# Fitting a nanobody to a bacterial acetyltransferase

The target is a bacterial enzyme, the N-acetyltransferase that modifies the N-terminal alanine of ribosomal protein bS18. The site is a patch of strands and neighboring loops, with exposed aromatic and aliphatic side chains among charged ones.

Target: MAEKPPARIRKFVVGDINKILEIEEQAFPKTPYTKETFLNYANRLPDTFIIVESGKDIIGYIIFDMSGHVHSTAVKTGYRKKGFGKKLFKHALMCVEKKLWLEVRSKNRAAIEFYKRMGMKIISTIPGYYGNDDALILVLNHKK

Starting nanobody: EVQLVESGGGLVQAGGSLRLSCVASGITLDDSLYAWYRQPPGNERDWVATIIGEKIVYADSVKGRFTVSRDNAKNTLYLQMNSLEPEDTATYYCWDLLNEIWGQGTLVTVSS

Predicted starting complex, target first:
């Protein structure tokens, strides 16, 4: 009769910061966001810095704005394909009127595969956006 | 209905300047994703610039000469075009990428 703790969605609070940094360093070991960057987002976007947790474990996060722009998101490696990412994206989509959207390097295959698993679709390419690489624009629409 | 309406085109001599406007109606412009394109006579549309949030990216052919801005209070995107060349002759369009809405275009003719 063991059950996994249910996933819970809530806003980031400052006490979460160390656990967010652990997730960030695991997900982006070469270029992790700093503590200062996350705290800046918490000041600028307090209602759209969202955590998913299971029990007392913080499993993932998403940072977006009301235009639907996803600035950053990550899920702990050990919790992949268990629906935590989808819960984050579903919650974010319900907060915005139009769509969620983001840009990603066209050569970043891992990120593109993750976003496709979240249900995002590629709608455009911006040549040379990163200088030496194009940007793909991905969108998550409301279900019709 | 959502519409984008460009204006400010016209005939200008090489070396001159023009400022194009793209006024949105039926939506409020925000800090999301918009672009300027142009279609030279007899050719396909070419990308000019994209504004994503606070970042603006320009095609190499217009860098340093063209500037994009947004005035959310006036619900308007602008394209400031300086040091115009005959090769800049085109119909200029603004585009709301996320809603896939094009404006009707405004013609810019640059004479030698």
């Amino acid at each position: 009769m063991a059950e996994k703790p249910p996933a819970r969605i809530r806003k980031f609070v400052v006490g979460d910061i160390n656990k967010i940094l652990e997730i960030e360093e695991q997900a982006f070991p070469k270029t992790p966001y700093t503590k200062e960057t996350f705290l800046n987002y918490a000041n600028r976007l307090p209602d759209t810095f969202i955590i998913v947790e299971s029990g007392k474990d913080i499993i993932g996060y998403i940072i977006f704005d009301m235009s639907g722009h996803v600035h950053s998101t990550a899920v702990k490696t050990g919790y992949r394909k268990k629906g935590f990412g989808k819960k984050l994206f579903k919650h974010a989509l319900m907060c915005v009127e139009k769509k969620l959207w983001l840009e990603v390097r066209s050569k970043n295959r891992a990120a593109i595969e993750f976003y496709k698993r979240m249900g995002m679709k590629i709608i455009s390419t911006i040549p040379g956006y990163y200088g030496n690489d194009d940007a793909l624009i991905l969108v998550l629409n409301h279900k019709k | 209905e959502v519409q984008l309406v460009e204006s400010g085109g016209g005939l200008v001599q090489a070396g001159g300047s023009l400022r194009l406007s793209c006024v949105a109606s039926g939506i409020t412009l925000d800090d999301s994703l918009y672009a300027w394109y142009r279609q030279p006579p007899g050719n396909e549309r070419d990308w000019v610039a994209t504004i994503i949030g606070e970042k603006i990216v320009y095609a190499d052919s217009v860098k340093g000469r063209f500037t994009v801005s947004r005035d959310n209070a006036k619900n308007t995107l602008y394209l400031q075009m300086n040091s115009l060349e005959p090769e800049d002759t085109a119909t200029y369009y603004c585009w709301d990428l996320l809603n896939e809405i094009w404006g009707q275009g405004t013609l810019v003719t640059v004479s030698s």

All structures here are computed, so every effect on binding is a prediction, not a measurement. Residues are numbered sequentially along each chain, without an antibody numbering scheme.

At the outset, the binder's CDR1 and CDR3 loops meet target Trp101, while CDR2 reaches Trp101, Ile126 and Tyr129. Each trial makes substitutions in the best binder so far, called the incumbent, and is compared with it.

## The surface around the target's Trp101

Trial 1. What happens to binding when Leu33Ala is introduced in CDR1?

Prediction: Binding increases. Leucine touches target Trp101 and Ile137, whereas alanine keeps only Trp101. Elsewhere, binder Ser32 loses Trp101 and binder Leu98 gains target Lys99. A compact side chain may let the loops settle more comfortably. This variant becomes the incumbent.

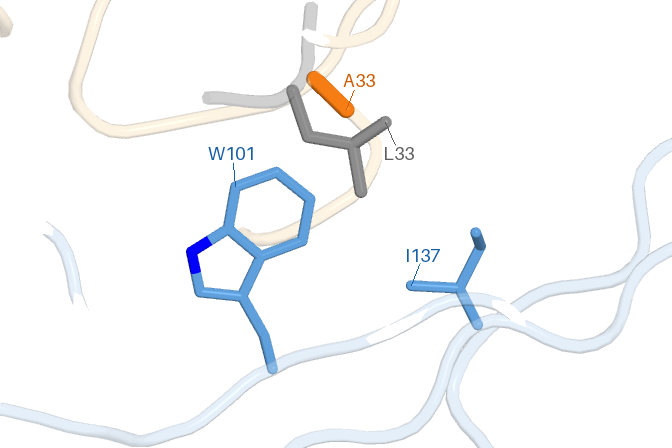
Leu33Ala beside Trp101 and Ile137, with the old side chain gray, the new one orange and target residues blue. The close-ups each come from a single predicted structure, whose polar contacts are dashed; the text follows the consensus of the predictions, so the two can differ.

Trial 2. Is Gly53Phe/Lys55Ile, in CDR2, worth pursuing?

Prediction: No, it binds far worse. Gly53 has no steady contact in the incumbent, and Lys55 lies against target Tyr129. The variant has no reliable placement on the target, so its contacts cannot be read, and this trial cannot separate the two substitutions.

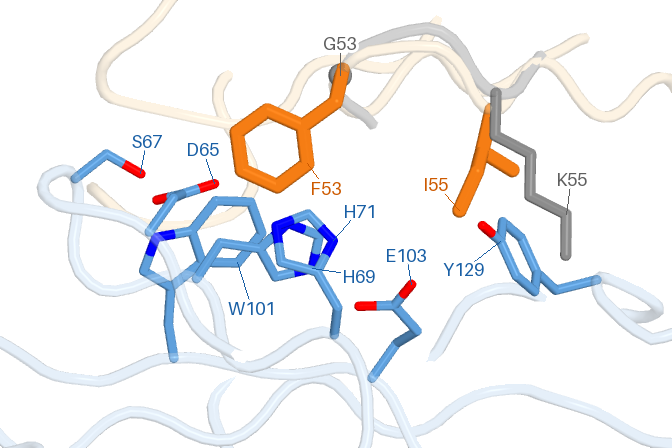
Gly53Phe/Lys55Ile overlaid on the incumbent's pose, near target His69, Trp101, Glu103 and Tyr129.

Trial 3. Would Lys55Leu/Leu97Ala/Leu98Ala be a gain or a loss?

Prediction: A large loss. In the incumbent, Lys55 meets target Tyr129, while in CDR3 Leu97 meets Ile126 and Leu98 meets Lys99 and Trp101. No dependable complex emerges. Trimming both leucines may remove useful nonpolar surface, though the change at 55 could also be responsible.

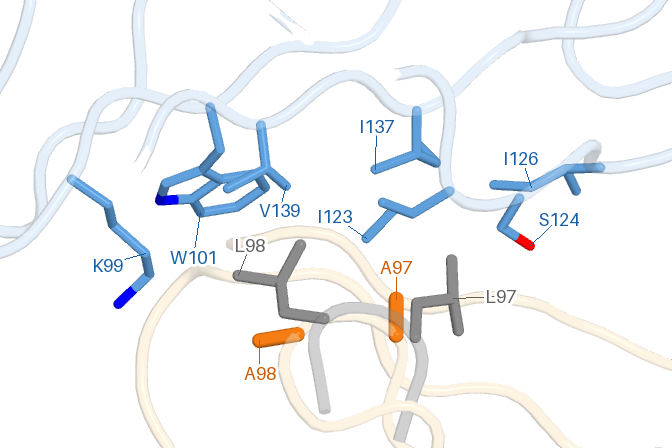
Leu97Ala and Leu98Ala overlaid on the incumbent's pose, near target Lys99, Trp101 and Ile126.

Trial 4. Can Ile52Ala/Leu97Trp be regarded as beneficial?

Prediction: No, it is strongly detrimental. Binder Ile52 spans target Trp101, Glu103 and Tyr129, a reach that alanine would struggle to match. Tryptophan adds considerable bulk where Leu97 meets target Ile126. Either could explain why the variant's position is uncertain.

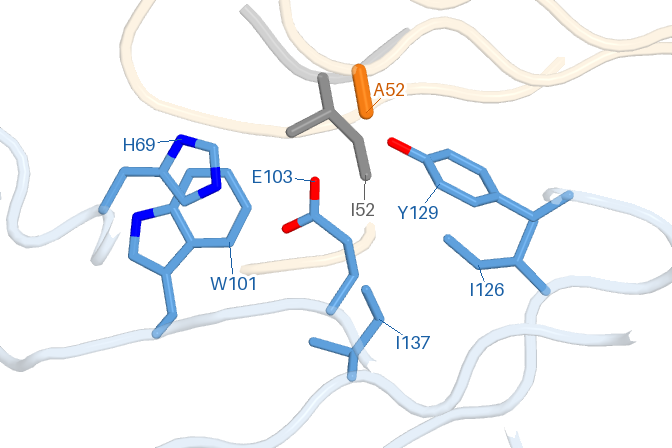
Ile52Ala among target Trp101, Glu103, Ile126 and Tyr129.

Trial 5. After Gly53Phe alone, how well does the nanobody bind?

Prediction: Probably far less well than before. Glycine makes no lasting contact, and the phenylalanine variant cannot be placed with confidence. With the incumbent's neighboring side chains, the loop may be unable to accommodate the ring.

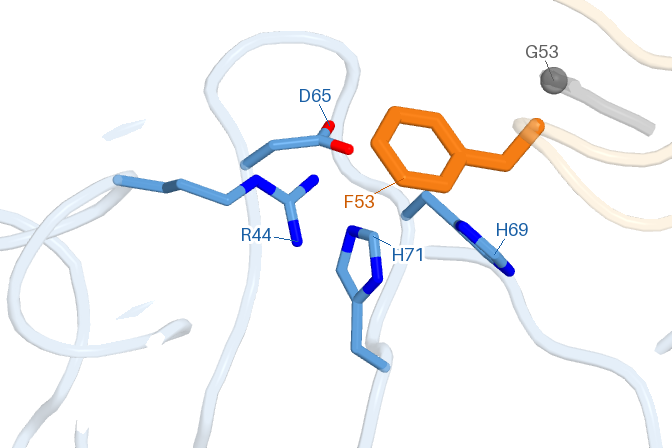
Gly53Phe with target Arg44, Asp65, His69 and His71.

Trial 6. Does Ala33Arg/Leu97Tyr/Leu98Ile reduce the binder's hold?

Prediction: Yes, the hold is greatly reduced. Long, charged arginine replaces the alanine against target Trp101, and both CDR3 leucines change shape where they meet target Lys99, Trp101 and Ile126. Crowding is plausible, but without a trustworthy pose the cause stays open.

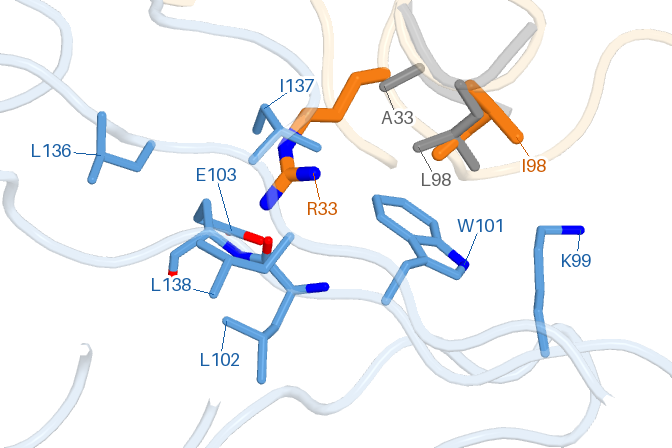
Ala33Arg and Leu98Ile overlaid on the incumbent's pose, near target Lys99, Trp101 and Ile137.

## The target's Ile126 and the Tyr129 loop

Trial 7. With Ile52Leu, what happens to binding?

Prediction: Binding decreases. Leucine keeps isoleucine's contacts with target Trp101, Glu103 and Tyr129 and adds Ile126 and Ile137. Binder Ser32 regains Trp101, while binder Leu98 loses target Lys99. These contacts do not readily explain the decline: touching more residues need not mean fitting better.

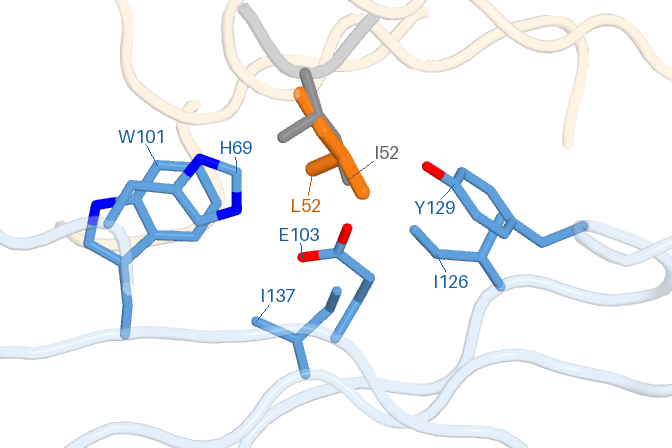
Ile52Leu among target Trp101, Glu103, Ile126, Tyr129 and Ile137.

Trial 8. Is Val57Tyr/Leu97Ile/Leu98Met worth pursuing?

Prediction: No, it binds much worse. Tyrosine enlarges the CDR2 valine that rests on target Tyr129. The CDR3 replacements stay hydrophobic but reshape the surface facing target Ile126, Lys99 and Trp101. The variant finds no convincing pose, and no single substitution can be blamed.

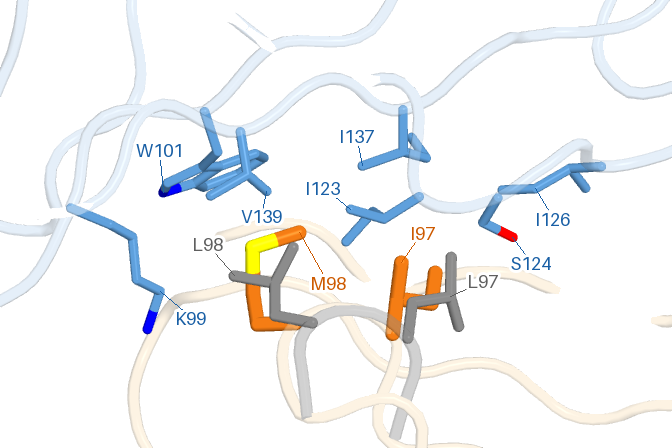
Leu97Ile and Leu98Met near target Lys99, Trp101 and Ile126.

Trial 9. Would Val57Ala/Leu97Met/Glu100Tyr be a gain or a loss?

Prediction: Neither one. Ala57 still touches target Tyr129, and Met97 still touches target Ile126. In CDR3, Glu100 only grazes target Ile123, and tyrosine finds no steady partner. These positions seem to have some latitude, although opposing effects could cancel. The incumbent stays.

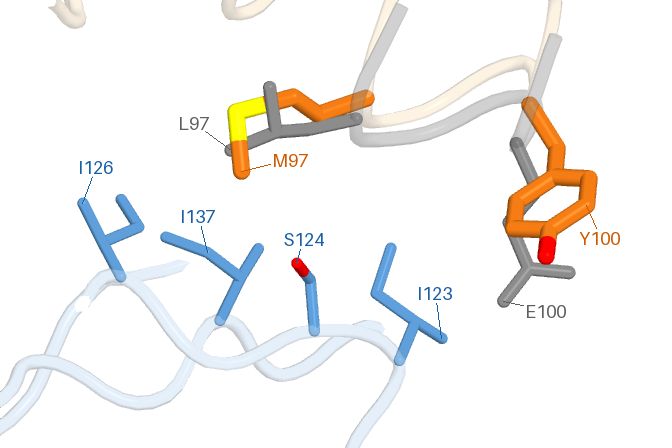
Leu97Met and Glu100Tyr near target Ile123, Ser124, Ile126 and Ile137.

Trial 10. Can Lys55Ile alone be regarded as beneficial?

Prediction: No, it is highly detrimental. Lysine lies against target Tyr129, and with isoleucine no reliable pose remains. A long, flexible chain with a charged tip may suit this ring and its surroundings better than a purely nonpolar group.

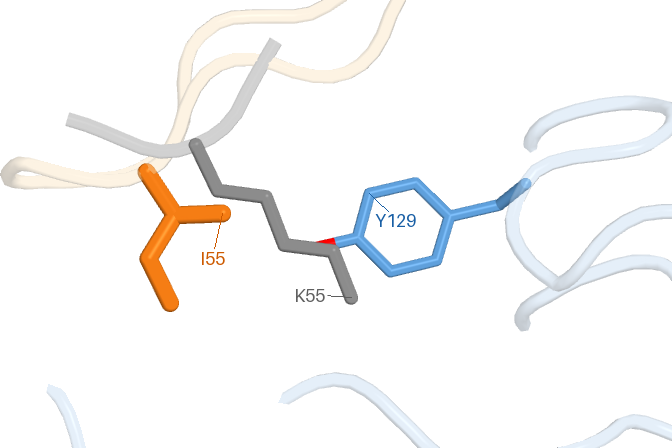
Lys55Ile beside target Tyr129.

Trial 11. After Ile52Phe/Lys55Phe/Glu100Leu, how well does the nanobody bind?

Prediction: Probably much less well. Both CDR2 residues that become phenylalanine normally touch target Tyr129, while Glu100 is peripheral. The modeled arrangement is too uncertain to read. The rings may crowd each other, or losing lysine may be enough.

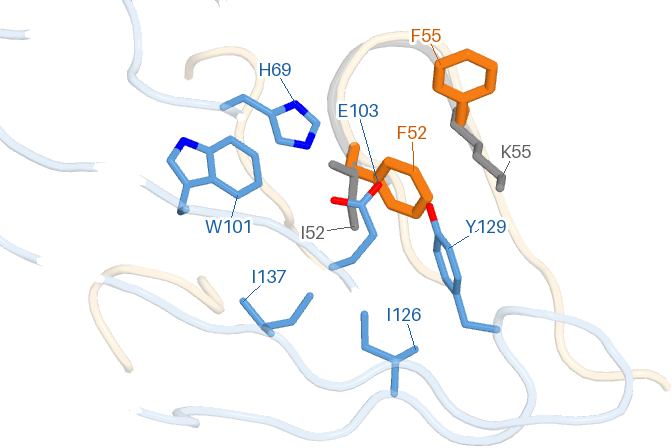
Ile52Phe and Lys55Phe overlaid on the incumbent's pose, near target Trp101, Glu103 and Tyr129.

Trial 12. Does Asp31Asn/Ile52Phe/Lys55Ile weaken the hold?

Prediction: Yes, severely. In the incumbent's CDR1, Asp31 makes a backbone hydrogen bond with target Lys99, and the other two residues meet target Tyr129. The variant has no credible placement. Lys55Ile does comparable harm alone, so little can be concluded about its companions.

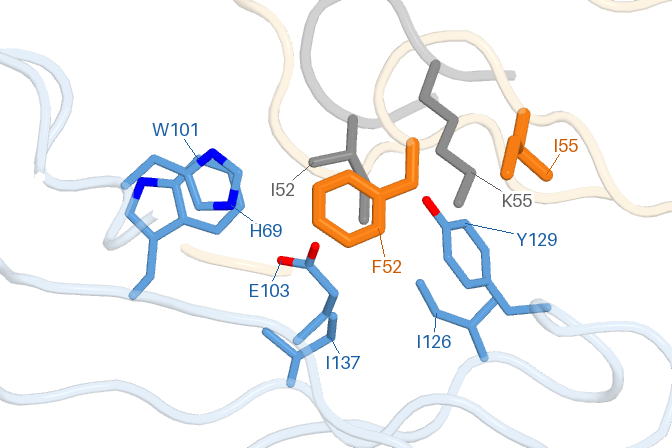
Ile52Phe and Lys55Ile near target Trp101, Glu103 and Tyr129.

## Where CDR1 and CDR2 meet the target

Trial 13. What happens to binding with Ile52Leu/Gly53Phe/Leu97Val?

Prediction: Binding increases. Leu52 keeps target Trp101, Glu103 and Tyr129, adds Ile126, and forms a backbone hydrogen bond with Tyr129. Phe53 lies against target His69, Trp101 and Glu103, where glycine had no steady contact. Val97 meets target Ile137 in place of Ile126.

The rest of the binder adjusts. Lys55 hydrogen-bonds to the backbone of target Tyr129, Ser32 gains Trp101, and Leu98 trades packing on Lys99 for a backbone hydrogen bond. Ala33 loses Trp101, and framework Trp47 loses Ile126.

Ile52Leu and Gly53Phe are each unfavorable alone, so their effects depend on context. Perhaps the three substitutions together allow a seating that accommodates the ring, but none can take sole credit. All three enter the new incumbent.

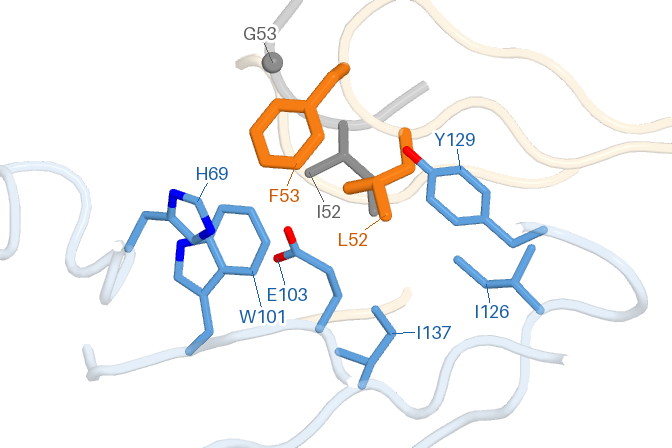
Ile52Leu and Gly53Phe among target His69, Trp101, Glu103, Ile126 and Tyr129.

Trial 14. Is Ser32Met/Leu52Met worth pursuing?

Prediction: No, it binds worse. Both positions lose their contact with target Trp101, and Met32 finds no steady replacement. Met52 keeps target Glu103, Ile126 and Tyr129 and gains Ile137, but lacks the backbone hydrogen bond. Poorer coverage of the tryptophan and the missing bond are plausible causes.

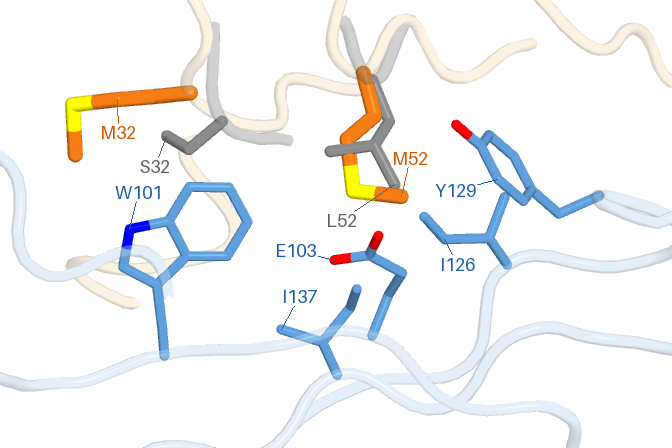
Ser32Met and Leu52Met near target Trp101, Glu103, Ile126, Tyr129 and Ile137.

Trial 15. Would Ala33Pro/Ile56Thr be a gain or a loss?

Prediction: A gain. Ala33 now only brushes target Ile126, whereas proline's compact ring rests against Trp101 and Ile137 and may also stiffen CDR1. In CDR2, neither residue at 56 makes steady contact. Proline is the likelier contributor, though it is not tested alone. Both substitutions join the incumbent.

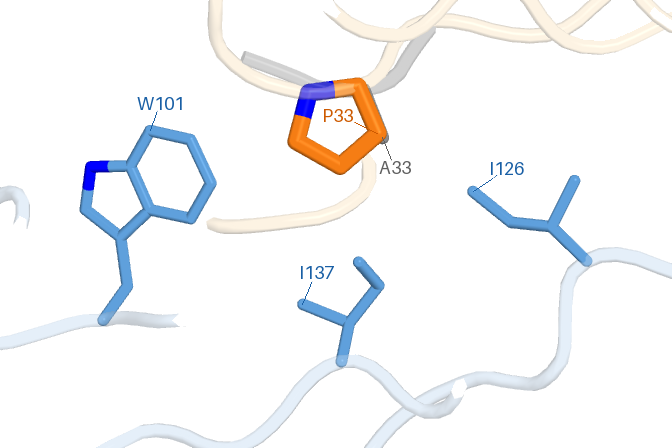
Ala33Pro beside target Trp101, Ile126 and Ile137.

Trial 16. Can Leu52Ile be regarded as beneficial?

Prediction: No, it is detrimental. Isoleucine keeps target Trp101, Ile126 and Tyr129 but loses Glu103 and the backbone hydrogen bond with Tyr129. The preference seen in trial 7 is reversed, suggesting that the better branching pattern depends on the surrounding residues. Leu52 stays.

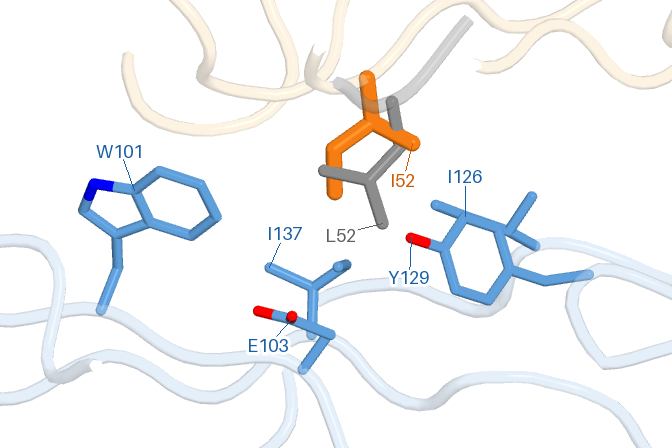
Leu52Ile among target Trp101, Glu103, Ile126 and Tyr129.

## What the target asks of a binder

The best design comes from trial 15 and carries Leu33Pro/Ile52Leu/Gly53Phe/Ile56Thr/Leu97Val. It is predicted to bind far better than the starting nanobody, with a confidently modeled interface.

Final nanobody: EVQLVESGGGLVQAGGSLRLSCVASGITLDDSPYAWYRQPPGNERDWVATILFEKTVYADSVKGRFTVSRDNAKNTLYLQMNSLEPEDTATYYCWDVLNEIWGQGTLVTVSS

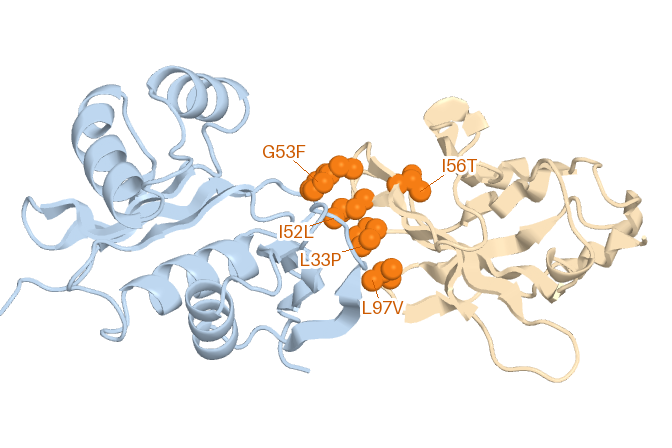
The whole final complex, with the target pale blue, the binder pale orange and side chains that differ from the start as orange spheres.

The predictions favor surrounding target Trp101 with closely fitted side chains: small Ser32, compact Pro33, aliphatic Leu52 and Leu98, and aromatic Phe53, which also reaches target His69 and Glu103. Leu52 and Phe53 are favored as a set with Val97, although that valine has no steady contact in the final complex.

At target Tyr129, the models favor packing combined with hydrogen bonds, both supplied by binder Leu52 and Lys55, with Val57 alongside. Binder Thr50 and Trp47 extend the interface over target Ile126 and Pro127, and Leu98 makes a backbone hydrogen bond with target Lys99.

The predictions argue against a nonpolar replacement for binder Lys55, and against adding Phe53 by itself. Variants that replace Leu98, enlarge 32, or put arginine at 33 or aromatic rings at 52, 57 or 97 also fare poorly, though always alongside other substitutions. Overall, they favor neighboring side chains that fit together over added bulk or hydrophobicity alone.